# Sizing up swaps in a nanobody against an Emticicia DUF7683 protein

The target is a DUF7683 domain-containing protein from Emticicia, or possibly one domain of it: MEEVQRIIAYYNKESEDLVGEYPINLSLDILNTIFVPSPEDDIHLYFVYEIKENQATVLKKYTNIEFDFSNYSYFLECYNVSS

The starting binder is a 126-residue nanobody: EVQLVESGGGLVQPGGSLRLSCAASGRTFRIGLMAWFRQAPGQEREFVAGIDWNDGSTLYADSVRGRFTNSRDNSKNTLYLQMNSLRAEDTAVYYCAASFVKVFFLVSDEKYYQYWGQGTLVTVSS

Here is the predicted structure of the unmutated complex.
């Protein structure tokens, strides 16, 4: 399995432009308590997952992110780390 | 949602060339991976060529490397497949696929593609 990096990316709700990213260093075990794999066999959470208020409530325990859902949409994204 | 429309298929003689196009519309700015897959009669669908939509890195199936070229035009949200030196075994329905996944080592794995075109038929025959 190649090495990956995960971030929380956020986008302007109106323009849909990428506004910023927060690198996260949470284990897959913790992330699987927050996100339900979809499809079910995406156990490594390689797909893009929207972060809504219920995920944000748990994520606040591990991050200093101030979620502003009035203005932004937030997503868990996964990138490969090249050698 | 992303909609994909393939074009450029047709009948061509062995040794000939075709260029396939796949126009993407909808939430295209979130696309991370795009690829071509093909399915010949009686065969499982197989990966042909894929591209990282952001940096342009490409991967080709062994059967097409050196003959097919994958390219993109981000200003038109269009993926191209230039097919040269066509052979009878290239006969298939060619599908364009797109994913919001940004992990390039998954580019050949069709389960990570959520958006598919309806396909364009390529027939290589005398």
């Amino acid at each position: 399995m190649e090495e990956v990096q995960r971030i929380i990316a956020y986008y302007n709700k109106e323009s849909e432009d990428l506004v910023g990213e927060y690198p996260i260093n949470l284990s897959l075990d913790i992330l699987n308590t927050i996100f339900v794999p979809s499809p079910e066999d995406d156990i490594h959470l390689y797909f893009v997952y929207e972060i809504k208020e219920n995920q944000a409530t748990v994520l606040k325990k591990y991050t200093n992110i101030e979620f502003d859902f009035s203005n932004y949409s937030y997503f868990l994204e996964c990138y490969n780390v090249s050698s | 949602e992303v909609q994909l429309v393939e074009s450029g298929g047709g009948l061509v003689q062995p040794g000939g060339s075709l260029r396939l196009s796949c126009a993407a519309s909808g939430r295209t700015f979130r696309i991370g991976l795009m690829a071509w897959f093909r399915q010949a009669p009686g065969q499982e669908r197989e990966f042909v060529a894929g591209i990282d939509w952001n940096d342009g890195s490409t991967l080709y199936a062994d059967s097409v490397r050196g003959r097919f070229t994958n390219s993109r035009d981000n200003s038109k949200n269009t993926l191209y497949l230039q097919m040269n030196s066509l052979r009878a075994e290239d006969t298939a329905v060619y599908y364009c696929a797109a994913s919001f996944v940004k992990v390039f080592f998954l580019v050949s794995d069709e389960k990570y593609y959520q958006y598919w075109g309806q396909g364009t038929l390529v027939t290589v025959s005398s």

Numbering runs sequentially along each chain and follows no antibody scheme. The target site combines strand residues (Val4, Tyr11, Phe75 and Glu77 through Asn80) with loop residues (Glu2, Glu16, Asp41, Tyr46 through Val48, and Glu50). The nanobody reaches it through its CDR1 and CDR3 loops.

Nothing here is measured: all structures and effects on binding are computed. Each trial makes one swap in the incumbent, the best design so far.

## Trial 1: N54K

The binder's Asn54, in CDR2, has no stable contact with the target. In the model, does N54K tighten or loosen the complex?

Result: Neither; the modelled complex is about as tight as before. Lys54 also finds no steady partner, which probably explains why the added charge matters so little. The starting design remains the incumbent.

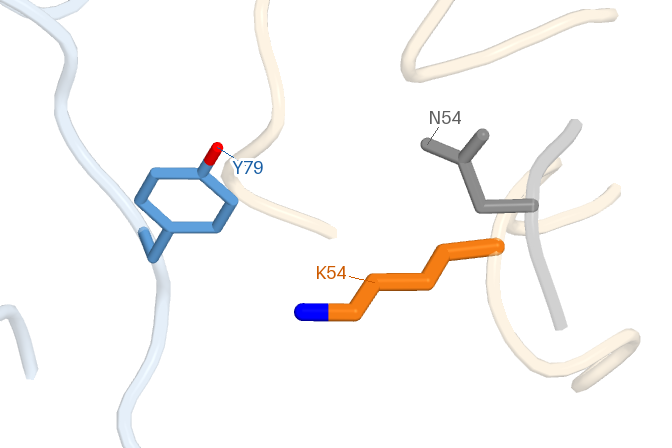
N54K near target Tyr79, with the old side chain gray, the new one orange and the target's residues blue. Here and below, any dashes link polar atoms that lie close in one sampled model; the text follows the consensus of the predictions, so the two can differ.

## Trial 2: Y112F

Tyr112, in CDR3, rests against the target's Tyr46 and Phe47. Is the Y112F variant predicted to bind better than the incumbent, worse, or the same?

Result: About the same, so Tyr112 stays. Phe112 keeps both contacts, suggesting that the ring does the work and the hydroxyl is dispensable.

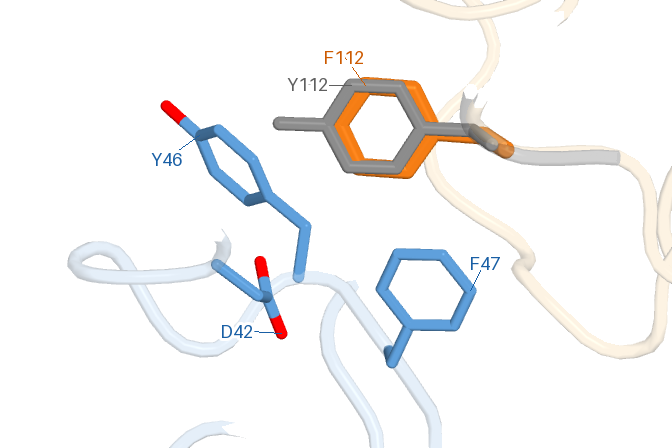
Y112F with target Asp42, Tyr46 and Phe47.

## Trial 3: L106M

Leu106, in CDR3, lies against target Tyr46. Is the L106M variant worth synthesizing if the goal is tighter binding?

Result: No, it is predicted to bind worse and is dropped. Met106 still meets Tyr46, and the binder's Val103 now does too, so the contacts do not explain the decline. An unbranched, flexible side chain may cost more to hold in place.

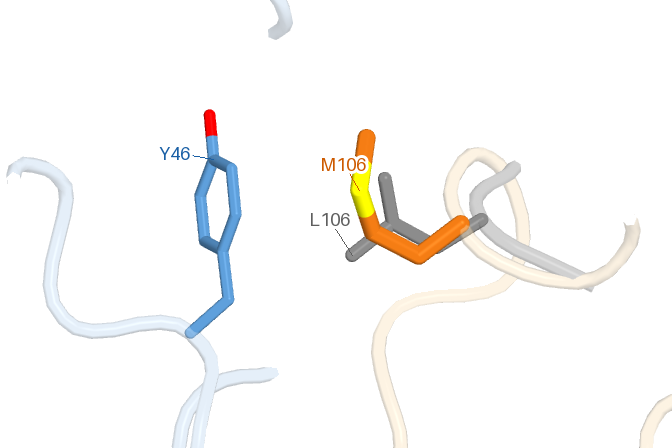
L106M beside target Tyr46.

## Trial 4: R30L

Arg30, in CDR1, leans on target Phe75. Is predicted binding impaired by R30L?

Result: Not at all; it is greatly enhanced in the model, and this variant becomes the incumbent. Leu30 touches target Tyr11 as well as Phe75, and the binder's Arg27 gains a salt bridge to target Glu50. A compact hydrophobic side chain probably suits these aromatic rings better than a long charged one, and the new bridge may add to the gain.

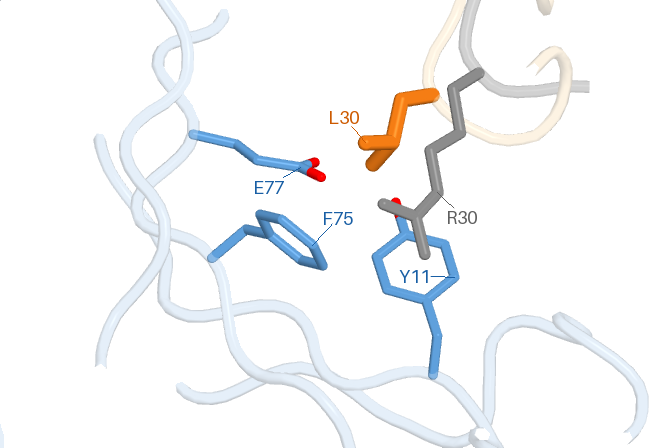
R30L with target Tyr11, Phe75 and Glu77.

## Trial 5: V101L

Val101, in CDR3, sits against target Phe47. Does V101L tighten or loosen the modelled complex?

Result: It loosens the modelled complex greatly, so Val101 stays. Leu101 reaches both Tyr46 and Phe47 on the target, but the binder's Lys111 loses its salt bridge to target Asp41, and its Tyr112 leaves Tyr46. The longer side chain seems to crowd out other parts of the loop.

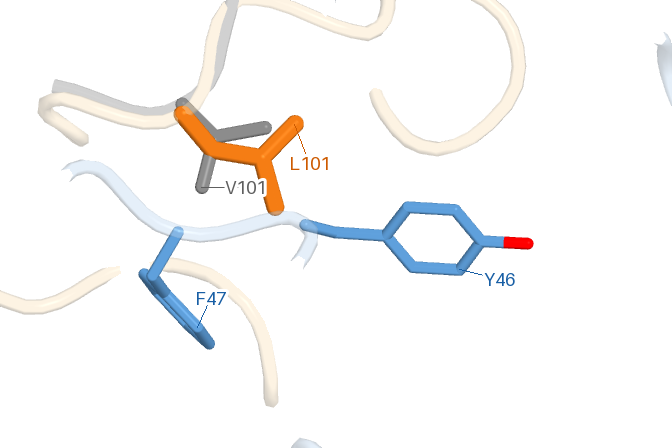
V101L with target Tyr46 and Phe47.

## Trial 6: L106V

The incumbent's Leu106 contacts target Tyr46. Is predicted binding better, worse or the same with L106V?

Result: About the same, and leucine is retained. Val106 holds on to Tyr46, which the binder's Val101 now also touches. A shorter branched hydrophobic side chain appears sufficient here.

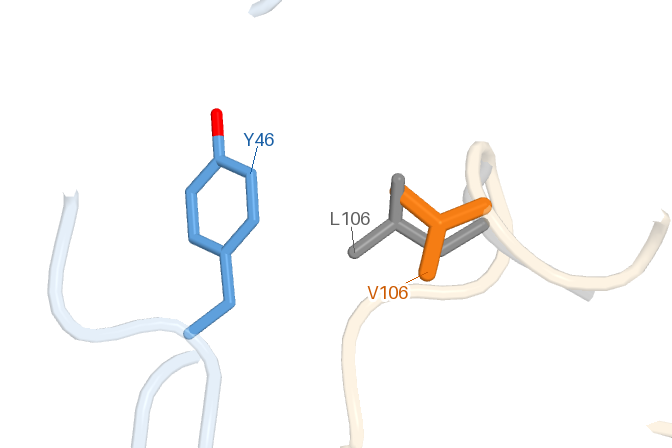
L106V beside target Tyr46.

## Trial 7: L106P

L106P puts proline in place of the same CDR3 leucine that lies on target Tyr46. Is this variant worth making for tighter binding?

Result: No, it is expected to bind worse and is set aside. Pro106 makes no lasting target contact. The binder's Phe105 also loses target Val4 and Asn80, although its Val103 picks up Asn80. Proline probably both removes useful packing and reshapes the loop.

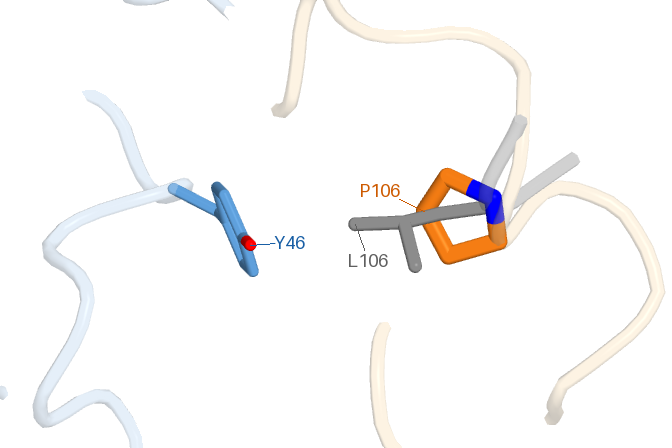
L106P with target Tyr46.

## Trial 8: K102Q

Lys102, in CDR3, lies against target Tyr79. Does K102Q impair predicted binding?

Result: Yes, severely in the model, so Lys102 stays. Gln102 still meets Tyr79, while the binder's Phe105 loses target Asn80. The likelier cause is the missing positive charge, since the target's acidic Glu77 is close by.

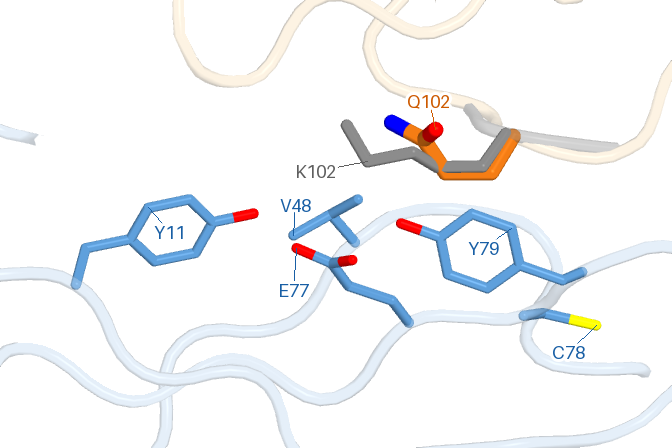
K102Q with target Tyr11, Val48, Glu77, Cys78 and Tyr79.

## Trial 9: F100M

The incumbent's Phe100, in CDR3, rests on target Val48. In the model, does F100M tighten or loosen the complex?

Result: The predicted complex is much looser, and the swap is discarded. Met100 still touches Val48, but the salt bridge from binder Arg27 to target Glu50 disappears. The rigid ring may help position CDR1 in a way that methionine cannot.

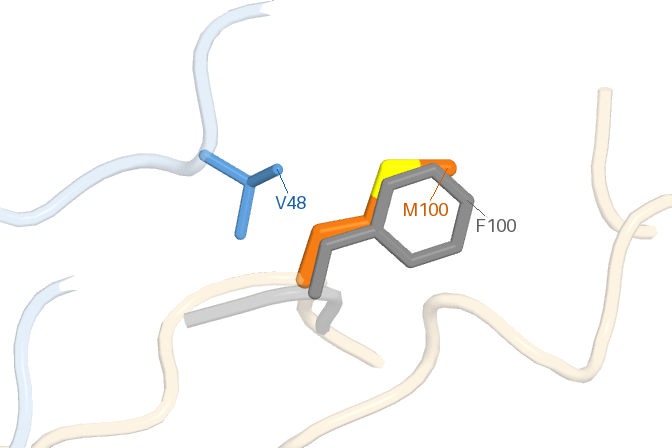
F100M beside target Val48.

## Trial 10: F104T

Phe104, in CDR3, makes a backbone hydrogen bond to target Asn80. Is the F104T variant expected to bind better than the incumbent, worse, or the same?

Result: Much the same, so Phe104 remains. Thr104 keeps the backbone bond and adds another hydrogen bond to Asn80, while the binder's Phe105 loses contact with that residue. These changes may cancel, or the backbone may simply matter more than the side chain here.

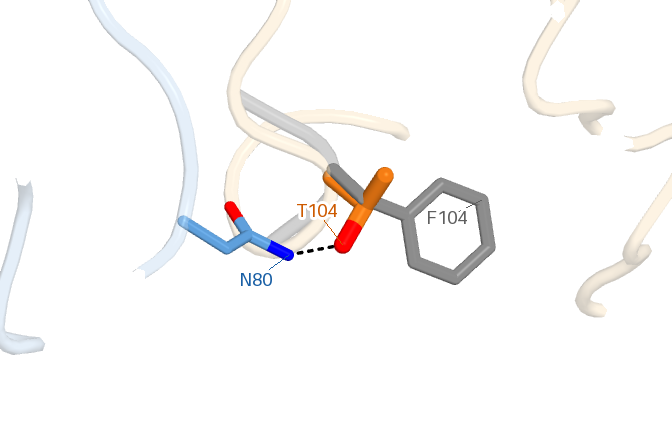
F104T beside target Asn80.

## Trial 11: Q114E

Gln114, in CDR3, touches target Phe47. Is the Q114E variant worth synthesizing for a tighter complex?

Result: Probably not; predicted binding looks unchanged, and Gln114 stays. Glu114 has nearly the same shape and still touches Phe47, so this contact seems indifferent to the added charge.

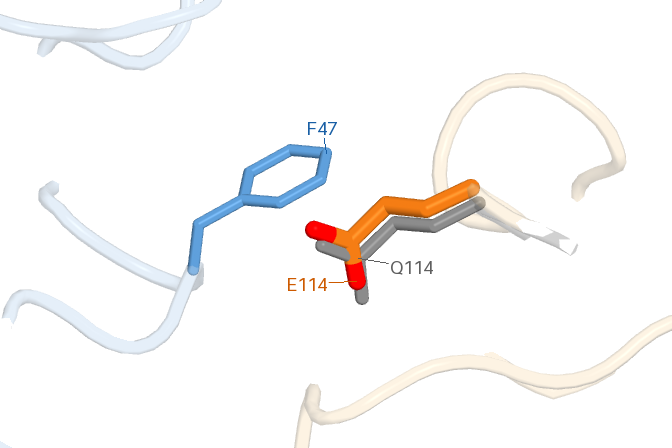
Q114E beside target Phe47.

## Trial 12: R27H

Arg27, in CDR1, forms a salt bridge with target Glu50. Is modelled binding impaired by R27H?

Result: Yes, it is predicted to weaken, so Arg27 is kept. His27 loses the bridge and only grazes target Glu16. Being shorter and mostly uncharged at neutral pH, histidine is probably a poor partner for Glu50.

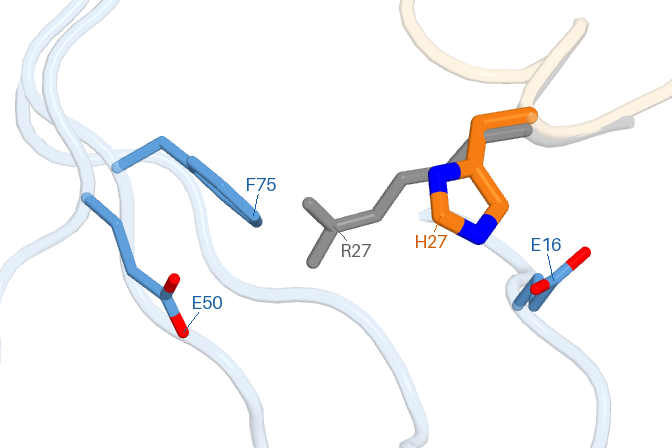
R27H with target Glu16, Glu50 and Phe75.

## Trial 13: K102D

K102D places aspartate where the binder's Lys102 meets target Tyr79. Does it tighten or loosen the computed complex?

Result: It loosens the computed complex greatly and is rejected. The model cannot place this binder with confidence, so no new contacts can be described. Repulsion from target Glu77 is plausible, and both swaps at this position point to a need for positive charge.

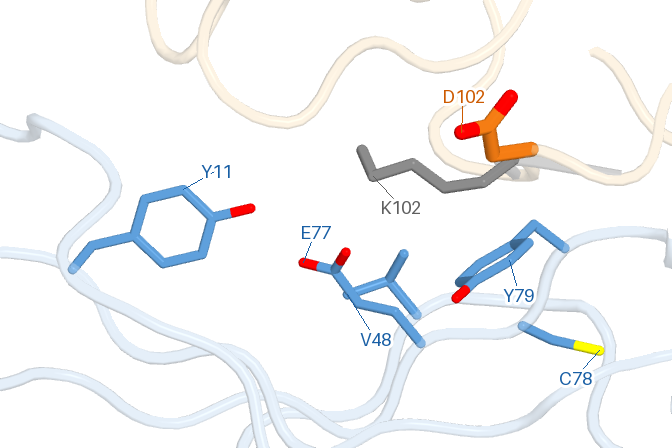
K102D with target Tyr11, Val48, Glu77, Cys78 and Tyr79.

## Trial 14: F100G

The binder's Phe100 contacts target Val48. With F100G, is predicted binding better, worse or the same?

Result: Far worse, so Phe100 stays. Gly100 hardly reaches Val48, and binder Arg27 again loses its bridge to target Glu50. Methionine and glycine share this loss, which strengthens the inference that the ring supports the interface beyond its own contact.

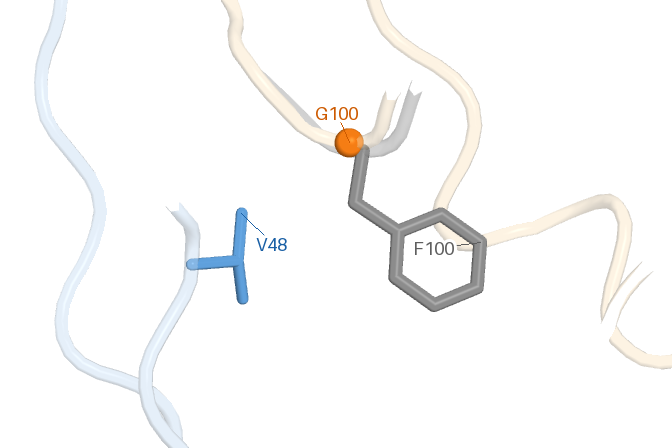
F100G with target Val48.

## Trial 15: F105P

In the incumbent, Phe105 of CDR3 touches target Glu2, Val4 and Asn80. Is the F105P variant worth making if tighter binding is the goal?

Result: Yes, likely worth it: predicted binding improves, and it becomes the incumbent. Pro105 keeps Glu2 and Asn80 but gives up Val4, so the contacts alone do not account for the gain. Proline may hold this part of the loop in a favorable shape, although it is unfavorable one residue along.

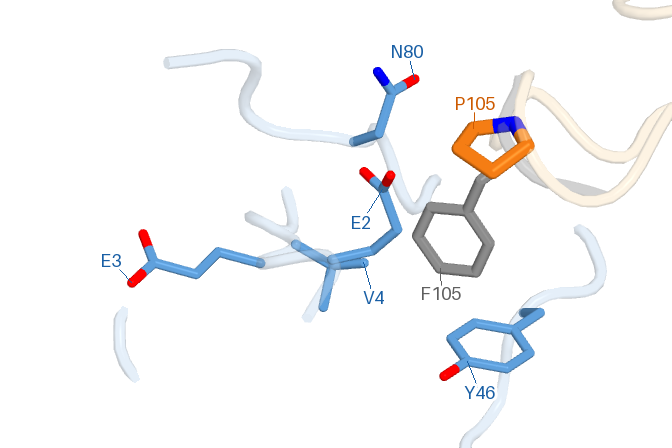
F105P with target Glu2, Glu3, Val4, Tyr46 and Asn80.

## Trial 16: Y113L

Tyr113, in CDR3, has no persistent contact with the target. Does Y113L impair predicted binding?

Result: Not at all; the model has it enhanced, and the swap is carried forward. Leu113 makes no steady target contact either, and the binder's Lys102 stops packing against target Glu77, though the two are joined by a salt bridge. The contacts leave the gain unexplained; an indirect effect on loop shape is possible.

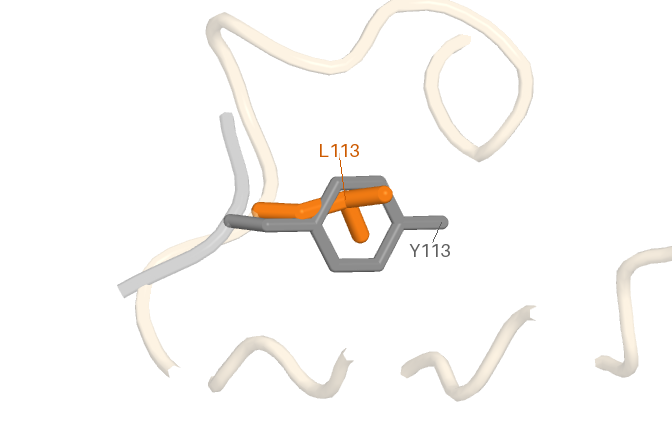
Y113L, with no target residue near enough to be drawn.

## The resulting design

The best design overall carries R30L, F105P and Y113L. It is predicted to bind far better than the start, and its interface is modelled with confidence.

Its sequence is: EVQLVESGGGLVQPGGSLRLSCAASGRTFLIGLMAWFRQAPGQEREFVAGIDWNDGSTLYADSVRGRFTNSRDNSKNTLYLQMNSLRAEDTAVYYCAASFVKVFPLVSDEKYLQYWGQGTLVTVSS

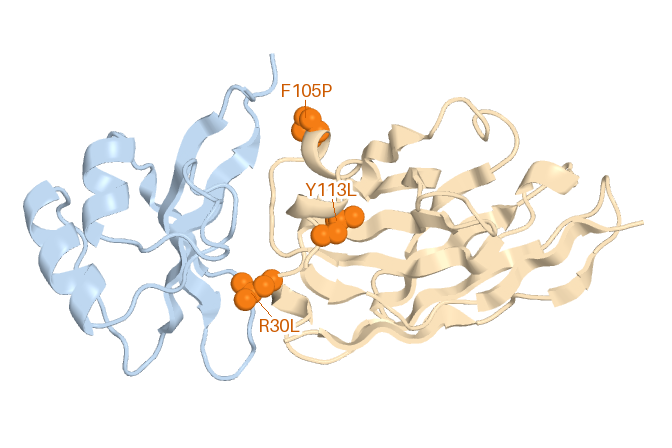
The whole final complex, with the target pale blue, the binder pale orange and the R30L, F105P and Y113L side chains as orange spheres.

## What this target wants from a binder

The predictions favor hydrophobic side chains fitted to the target's aromatic patches. In CDR1, that means Leu30 against target Tyr11 and Phe75. In CDR3, it means a compact Val101 on target Phe47, leucine or valine at 106 on Tyr46, and an aromatic ring at 112 against both. Nearby, the binder's Phe100 is favored on target Val48.

Around this packing, the model pairs positive binder residues with the target's acids: Arg27 with Glu50, Lys102 with Glu77, and Lys111 with Asp41, though the last is never swapped. It also favors Pro105 and Leu113 in the binder, perhaps for loop shape. Binder positions 54, 104 and 114 tolerate the swaps tried, with 104 holding target Asn80 through a backbone hydrogen bond.

The predictions argue most strongly against removing the binder's ring at 100, lengthening Val101 to leucine, and neutralizing or reversing the charge at 102. They also disfavor histidine at 27 and methionine or proline at 106.